Researcher: The target is a phage tail protein from Enterobacteriaceae, possibly just one domain: MENYYYSPKENIFYPTSIRRLYEQANSWPSECTPVSDAIFEEFSDIPKGKQRIVGKDGMPALIDIPIKE

The starting design is an antibody Fv: VH: QVQLQQSGPGLVKPSQTLSLTCGISGDSITTSGTKWNWLRQSPSRGLEWLGRTYYRSSWINDYAVSMKSRITINPDTSRNQFSLQLNSVTPEDTAVYYCARTARSFVDGSFIIDQVWGRGTLVTVSS VL: QSVLTQPPSASGTPGQRVTISCSGSSSNFANTPVNWYQQVPGKPPKLLIYYNLVRPSGVSDRFSGSKSGTSASLAISGLQSEDEADYYCEAKGPNGNYFVFGGGTKLTVL

Co-folded model of the target and the binder:
Amino acid sequence: MENYYYSPKENIFYPTSIRRLYEQANSWPSECTPVSDAIFEEFSDIPKGKQRIVGKDGMPALIDIPIKE
Amino acid sequence: QVQLQQSGPGLVKPSQTLSLTCGISGDSITTSGTKWNWLRQSPSRGLEWLGRTYYRSSWINDYAVSMKSRITINPDTSRNQFSLQLNSVTPEDTAVYYCARTARSFVDGSFIIDQVWGRGTLVTVSS
Amino acid sequence: QSVLTQPPSASGTPGQRVTISCSGSSSNFANTPVNWYQQVPGKPPKLLIYYNLVRPSGVSDRFSGSKSGTSASLAISGLQSEDEADYYCEAKGPNGNYFVFGGGTKLTVL
Repeated sequence: MENYYYSPKENIFYPTSIRRLYEQANSWPSECTPVSDAIFEEFSDIPKGKQRIVGKDGMPALIDIPIKE
Repeated sequence: QVQLQQSGPGLVKPSQTLSLTCGISGDSITTSGTKWNWLRQSPSRGLEWLGRTYYRSSWINDYAVSMKSRITINPDTSRNQFSLQLNSVTPEDTAVYYCARTARSFVDGSFIIDQVWGRGTLVTVSS
Repeated sequence: QSVLTQPPSASGTPGQRVTISCSGSSSNFANTPVNWYQQVPGKPPKLLIYYNLVRPSGVSDRFSGSKSGTSASLAISGLQSEDEADYYCEAKGPNGNYFVFGGGTKLTVL
């Protein structure tokens, strides 16, 4: 059992252990995927100059913060 | 259990550097999953996060965007403490300053967010 | 100002239910978990609710949190005199501002 879920629609992580509380509040995301601790650790604290986006496969990815036009 | 002891002068003159220290008992500054923060609180600005330091393969510092040009946070593993330096202070930097430990962990299979705050240090910036 | 907006004050009588709102203007807020803090005068803030609705150990079940889109809410049921305090919402902000606080709400128990 993985410790985290990732919601691509919301681009945030949910600890699995709080799922029941969220379901009782009708707040658990409708589409989410369990992810490894390694994925959570890599993408939860975003490095300076980067931002987290939803990748093509529905998994988190990092890109450089875009240069403004 | 984990306690934070703040020290440093309560009065600083404008244009000088504000320096505070937070000592840690009951935990190590290098404990995995922990982050070591400075915050402040004033009537005019409310609660503000200033920055943090933590160890992940190397020491990492994160600073609030508004503070980046003036702030330094340094860990000291040999003394188990971390410090705040804020350069070029003005009276608007008058506030109660807090250090705080934040952690995310699993305890008995349950995810928790755990926080320990220092008691606060009033720092007045006045000539 | 990174702005989580709270009403500056709220009030209620003992036994009543009071809610305190928190709204964010940034696009990030809708997708960011909200935390709540209680601060009794002379003390540091204490974490009351995290991840929108989770209570830490030792926090009364009279406190509950919720979040919908751009607005979050703290509810206090069975209001008691010791609930008189300042309450702050907090969420991760943009550009590496990891803790952004609301302006606080002073709760008075009448």

How does it sit?

Modeller: VH Lys35, Arg52, Arg56 and Arg104 form salt bridges with target Asp45. CDR-L2 covers target Pro15 and the helix bearing Ile18, Leu21 and Tyr22. Numbering is sequential along each chain, and residues without VH or VL belong to the target. All structures and binding effects here are computed, not measured.

Researcher: What does VH p.Arg56Tyr + p.Ser57Tyr do in CDR-H2?

Modeller: VH Arg56 pairs with Asp45, while VH Ser57 has no steady contact. The variant ranks far lower and cannot be placed reliably. Losing a positive charge may hurt, but so may the added bulk.

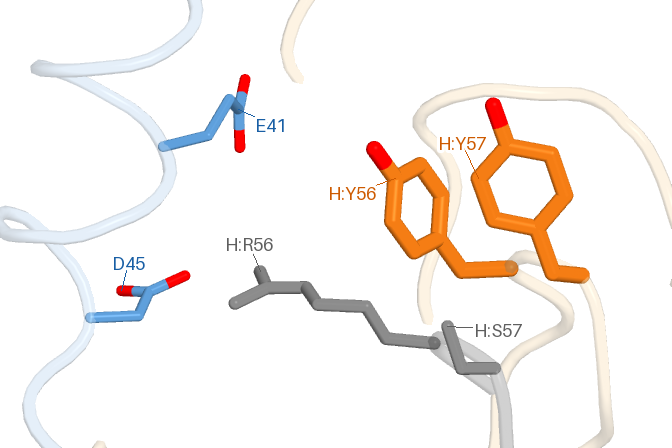
VH p.Arg56Tyr + p.Ser57Tyr near Glu41 and Asp45, with old side chains gray, new ones orange and target residues blue. Throughout, dashed lines are the polar contacts of just the one model drawn; some don't hold up in repeat predictions, and the text doesn't count them.

Researcher: And VL p.Tyr51Ala + p.Leu53Gln, in CDR-L2?

Modeller: VL Tyr51 lies against Pro15 and Ile18, hydrogen-bonding to the Phe13 backbone and, through its own backbone, to Tyr22. VL Leu53 touches Leu21 and Tyr22. The predicted loss is large, and the pose is uncertain. Both substitutions probably strip away hydrophobic packing.

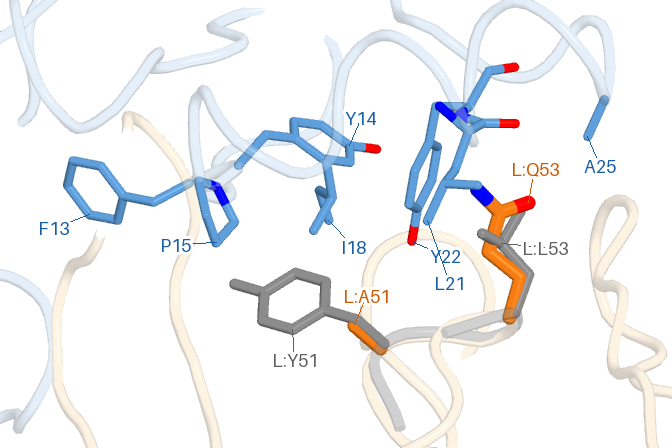
VL p.Tyr51Ala + p.Leu53Gln, laid onto the earlier pose, near Pro15, Ile18, Leu21 and Tyr22.

Researcher: What about VL p.Tyr51Leu + p.Tyr98Val?

Modeller: Besides VL Tyr51, this replaces a CDR-L3 tyrosine that hydrogen-bonds to the Ile46 backbone. Predicted affinity is lower, with no dependable pose. Leucine may be a poor stand-in for a flat ring, though neither substitution is isolated.

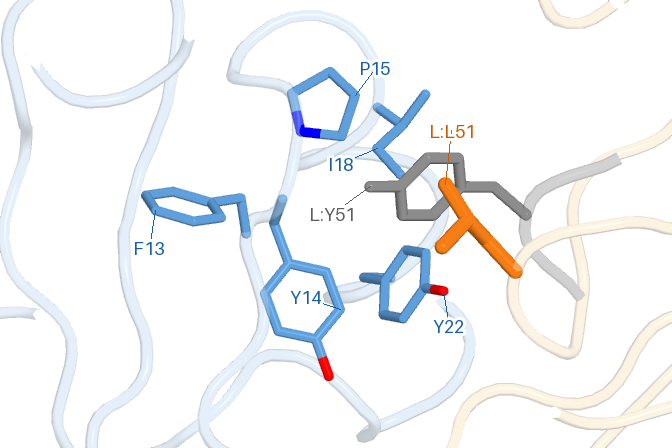
VL p.Tyr51Leu near Phe13, Pro15, Ile18 and Tyr22.

Researcher: How does VH p.Arg104Lys + VL p.Tyr98Phe fare?

Modeller: VH Arg104, in CDR-H3, rests on Phe40 and pairs with Asp45; VL Tyr98 bonds to Ile46. The variant is predicted to bind more weakly, and its placement is unclear. Charge and ring survive, so the missing guanidinium or hydroxyl may matter.

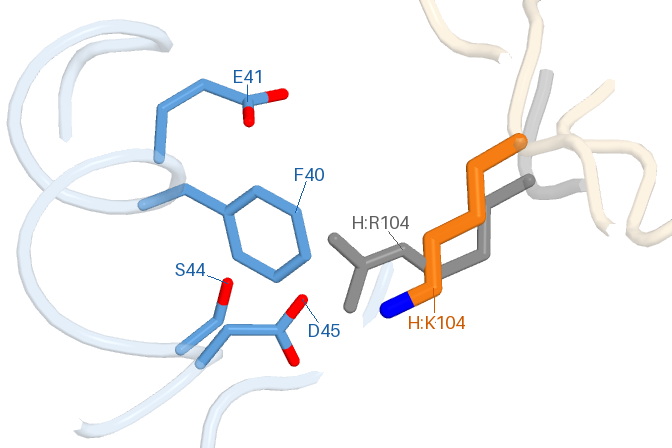
VH p.Arg104Lys near Phe40 and Asp45.

Researcher: What happens with VH p.Phe111Ile + VL p.Leu53Met?

Modeller: VH Phe111 contacts Tyr4 and Pro15, its backbone bonding to Ser17, and VL Leu53 covers Leu21 and Tyr22. This ranks far lower, without a trustworthy pose. Both replacements are hydrophobic, suggesting that shape matters at one or both sites.

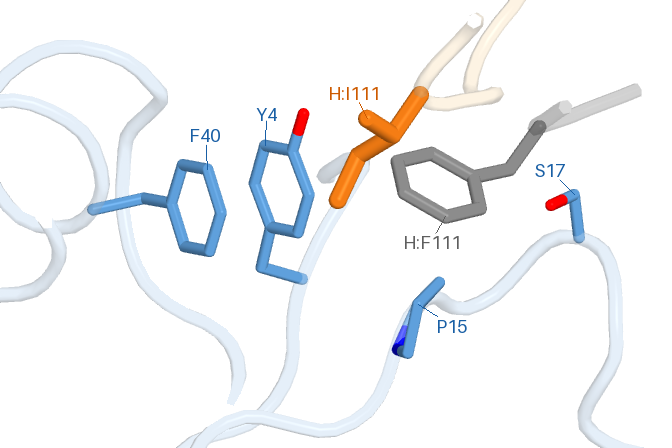
VH p.Phe111Ile near Tyr4, Pro15 and Ser17.

Researcher: And VL p.Pro94Ser?

Modeller: This CDR-L3 proline has no lasting target contact. Predicted affinity is essentially unchanged. Serine makes none either, which probably explains the tolerance. The starting design remains the running best.

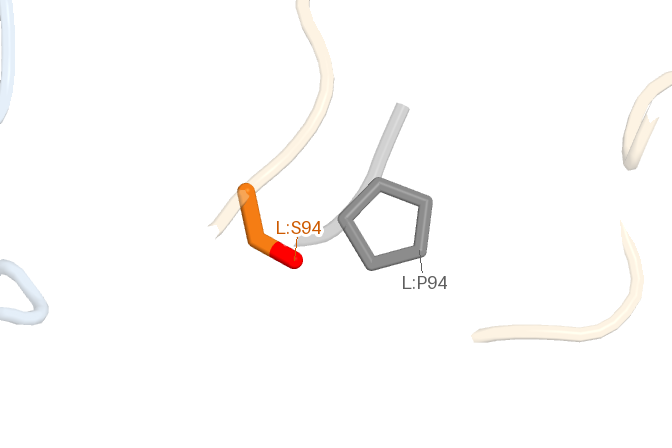
VL p.Pro94Ser, with no target residue close enough to draw.

Researcher: What about VL p.Pro33Leu, in CDR-L1?

Modeller: The proline sits against Ile12, on a target strand. The variant is predicted to bind much more tightly and becomes the running best. Leucine also meets Ile12, perhaps fitting better or freeing the loop's backbone. The contacts alone don't explain so large a gain, since the VH Arg52 salt bridge and VL Tyr98 hydrogen bond disappear.

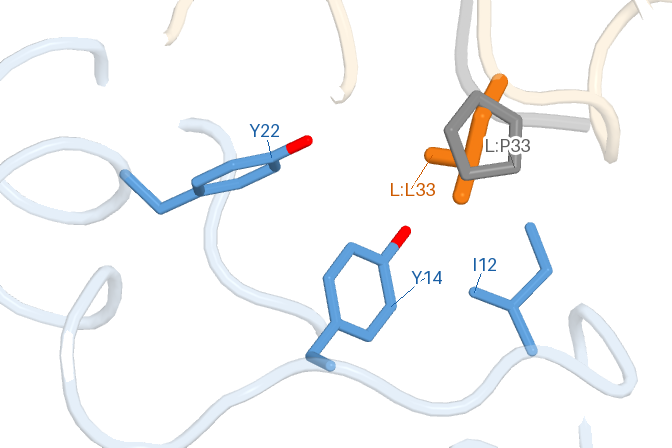
VL p.Pro33Leu near Ile12, Tyr14 and Tyr22.

Researcher: On that background, what does VH p.Gly109Arg + VL p.Tyr51Thr do?

Modeller: VH Gly109 grazes Ser17, and VL Tyr51 now lies against Tyr14, Pro15 and Ile18, keeping its bond to Tyr22. Predicted affinity falls sharply, and no reliable pose emerges. Threonine probably cannot cover that patch, and arginine may crowd CDR-H3.

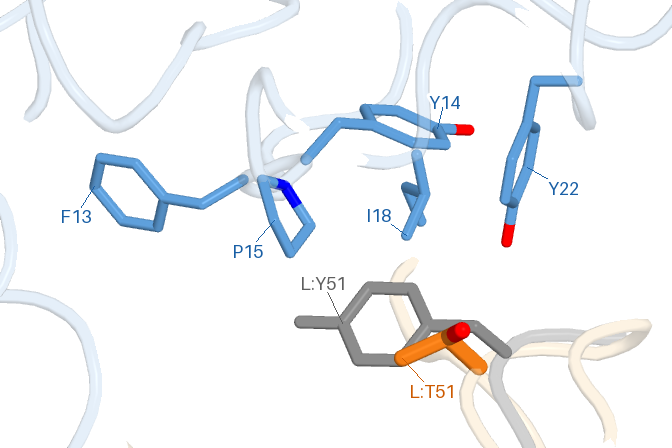
VL p.Tyr51Thr near Tyr14, Pro15, Ile18 and Tyr22.

Researcher: And VH p.Ser110Ala + VL p.Tyr98Val?

Modeller: VH Ser110 only brushes Ser17, and VL Tyr98 by now only brushes Ile46. The pair brings a predicted gain and is carried forward. Alanine stays in faint contact with Ser17, while valine has no steady partner, so the contacts offer no explanation. The valine's earlier loss may reflect its pairing with VL p.Tyr51Leu, or the different background.

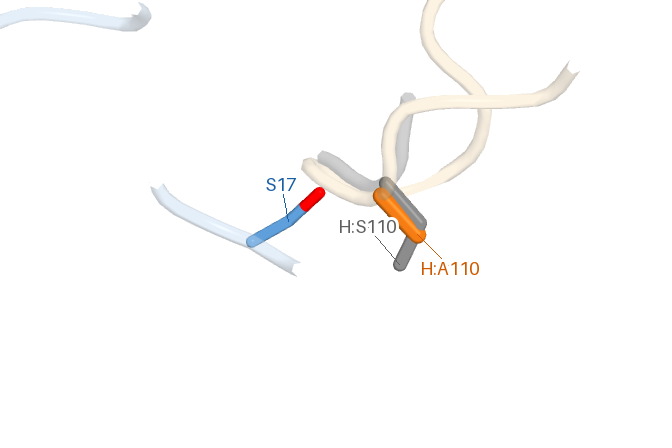
VH p.Ser110Ala beside Ser17.

Researcher: What does VL p.Val54Leu do?

Modeller: This CDR-L2 valine nestles against Ile18 and Leu21. The variant ranks far lower, with its pose unresolved. The helix face may leave no room for a longer side chain, or the loop may need valine's branching near the backbone.

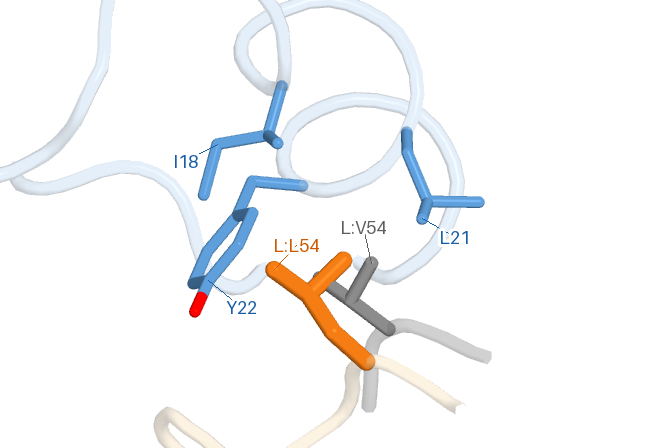
VL p.Val54Leu near Ile18, Leu21 and Tyr22.

Researcher: How about VL p.Leu33Ile + p.Gly96Ser?

Modeller: VL Leu33 contacts Ile12, and VL Gly96 has no steady partner. Predicted affinity is higher, making this the running best. Isoleucine keeps Ile12, and serine grazes Ile46. VL Asn31 trades packing on Glu10 for a hydrogen bond to its backbone, while VL Asn95 and Asn97 gain bonds to the backbones of target Arg52 and Ile46. The loops may settle better, though neither substitution can take sole credit.

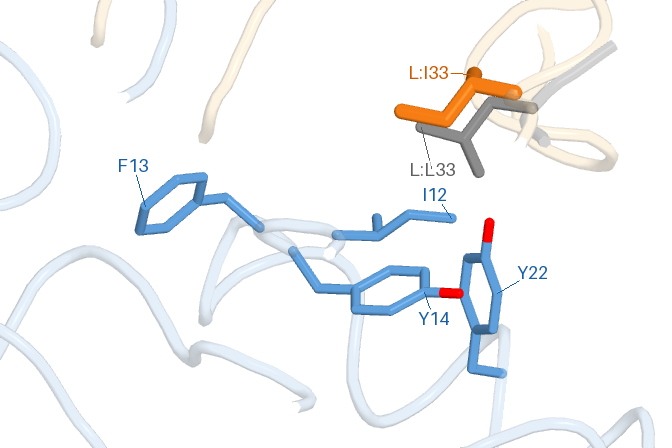
VL p.Leu33Ile near Ile12, Phe13, Tyr14 and Tyr22.

Researcher: And VL p.Asn52Ile?

Modeller: The asparagine hydrogen-bonds to Tyr22. The result is a predicted loss. Isoleucine hardly reaches Tyr22 and has no polar side-chain group, so the missing bond is the likely cost.

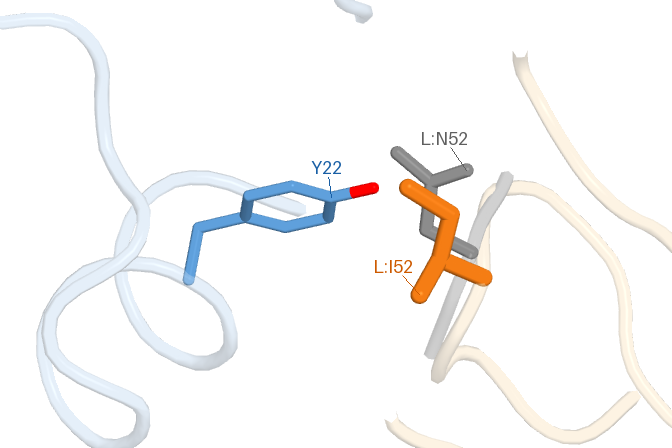
VL p.Asn52Ile beside Tyr22.

Researcher: What about VL p.Tyr51Phe?

Modeller: In the running best, this tyrosine bonds to the Phe13 backbone and Tyr22, and covers Tyr14, Pro15 and Ile18. The variant is predicted to bind more weakly. Phenylalanine keeps all but the Phe13 bond, suggesting that the hydroxyl counts. Elsewhere, VL Ile33 gains contact with Tyr14, and VH Arg56 stops packing against Glu41.

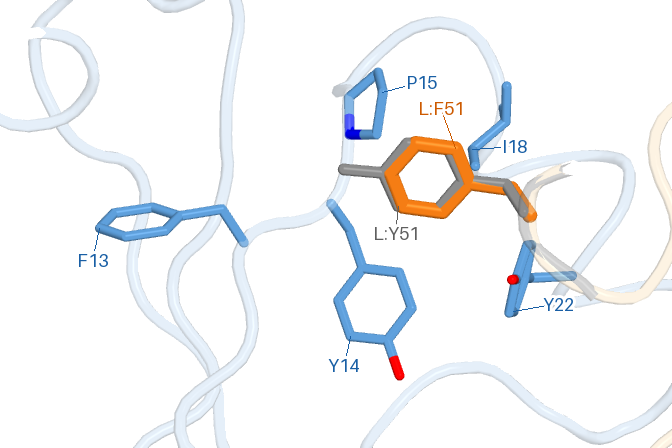
VL p.Tyr51Phe near Phe13, Tyr14, Pro15, Ile18 and Tyr22.

Researcher: What happens with VH p.Lys35Leu, in CDR-H1?

Modeller: The lysine forms a salt bridge with Asp45. This variant ranks lower. Leucine finds no steady partner, VH Arg56 lets go of Glu41, and VL Asn95 loses its bond to target Arg52. VH Arg104 regains a bridge to Asp45, but apparently cannot compensate.

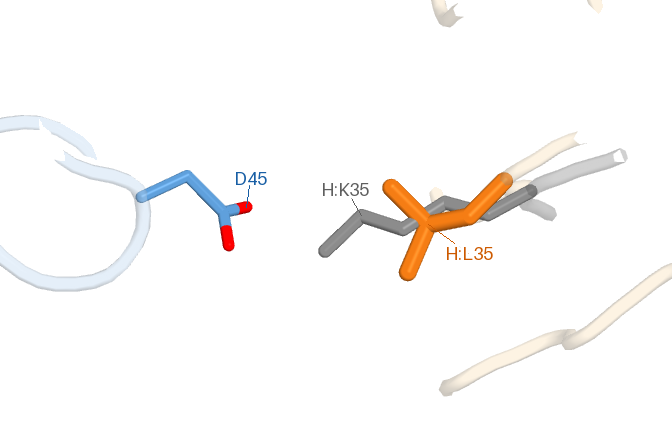
VH p.Lys35Leu near Asp45.

Researcher: And VH p.Ala110Pro + VL p.Thr32Glu?

Modeller: VH Ala110 lightly touches Ser17, as VL Thr32 does Ile12. Predicted affinity is lower. Proline packs against Asn3 and Ser17, and VL Asn95 against target Arg52, while glutamate has no stable contact. Proline may strain CDR-H3, or glutamate may be repelled by Glu10; the contacts don't settle it.

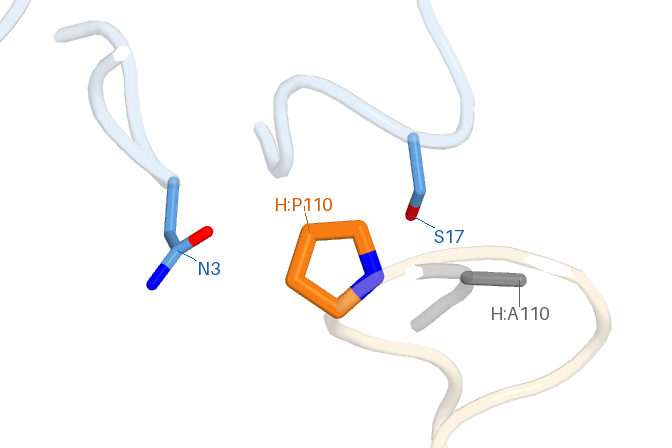
VH p.Ala110Pro near Asn3 and Ser17.

Researcher: What does VL p.Ile33Arg + p.Pro94Arg do?

Modeller: VL Ile33 rests on Ile12, and VL Pro94 now on Asn11. The pair gives a predicted loss. VL Arg33 merely skims Phe13. The VL Arg94 backbone bonds to target Arg52, and VL Lys92 to the Ser44 backbone, but VL Asn31 and Asn95 lose their hydrogen bonds. Giving up hydrophobic contact with Ile12 plausibly contributes.

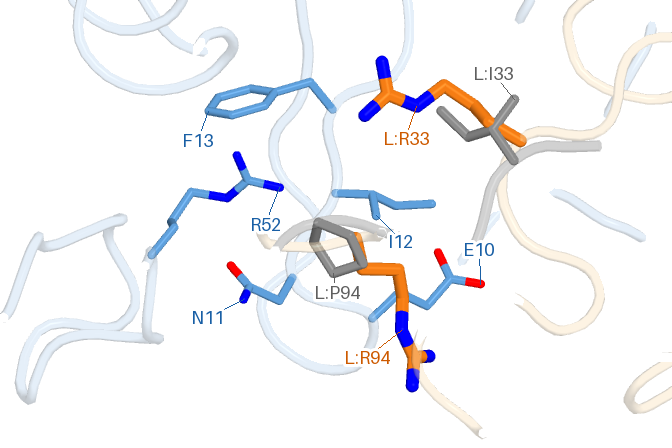
VL p.Ile33Arg + p.Pro94Arg near Glu10, Asn11, Ile12, Phe13 and target Arg52.

Researcher: Which design is best overall?

Modeller: The one carrying VH p.Ser110Ala + VL p.Pro33Ile + VL p.Gly96Ser + VL p.Tyr98Val. It ranks far higher than the start, with a confidently predicted interface.

Its sequence is: VH: QVQLQQSGPGLVKPSQTLSLTCGISGDSITTSGTKWNWLRQSPSRGLEWLGRTYYRSSWINDYAVSMKSRITINPDTSRNQFSLQLNSVTPEDTAVYYCARTARSFVDGAFIIDQVWGRGTLVTVSS VL: QSVLTQPPSASGTPGQRVTISCSGSSSNFANTIVNWYQQVPGKPPKLLIYYNLVRPSGVSDRFSGSKSGTSASLAISGLQSEDEADYYCEAKGPNSNVFVFGGGTKLTVL

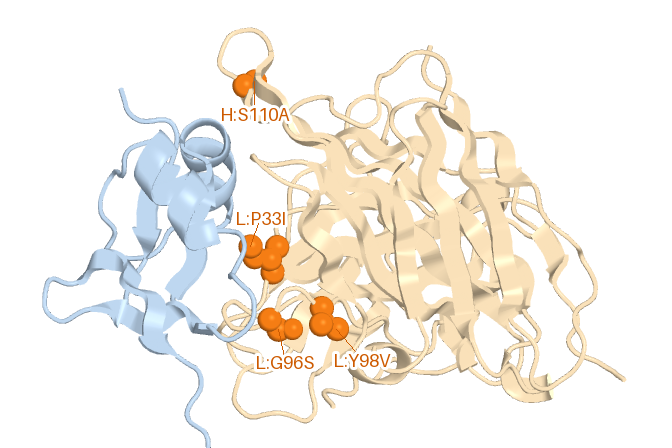
The final complex, target pale blue and binder pale orange, with side chains that differ from the start as orange spheres.

Researcher: So what does this target want from a binder?

Modeller: The predictions favor a close fit over the target's hydrophobic patch: leucine or isoleucine at VL 33 against Ile12, tyrosine with its hydroxyl at VL 51, asparagine at VL 52 for Tyr22, and valine at VL 54 against Ile18 and Leu21. They also favor positive charge around Asp45, most clearly VH Lys35. VL Leu53 and VH Arg56, Arg104 and Phe111 look worth keeping, though that evidence comes only from paired substitutions. In the best model, VL Asn31, Asn95 and Asn97 add hydrogen bonds to the target backbone.

They disfavor shrinking VL Tyr51, lengthening VL Val54, replacing polar anchors with hydrophobic side chains and, less certainly, placing charged residues beside Ile12.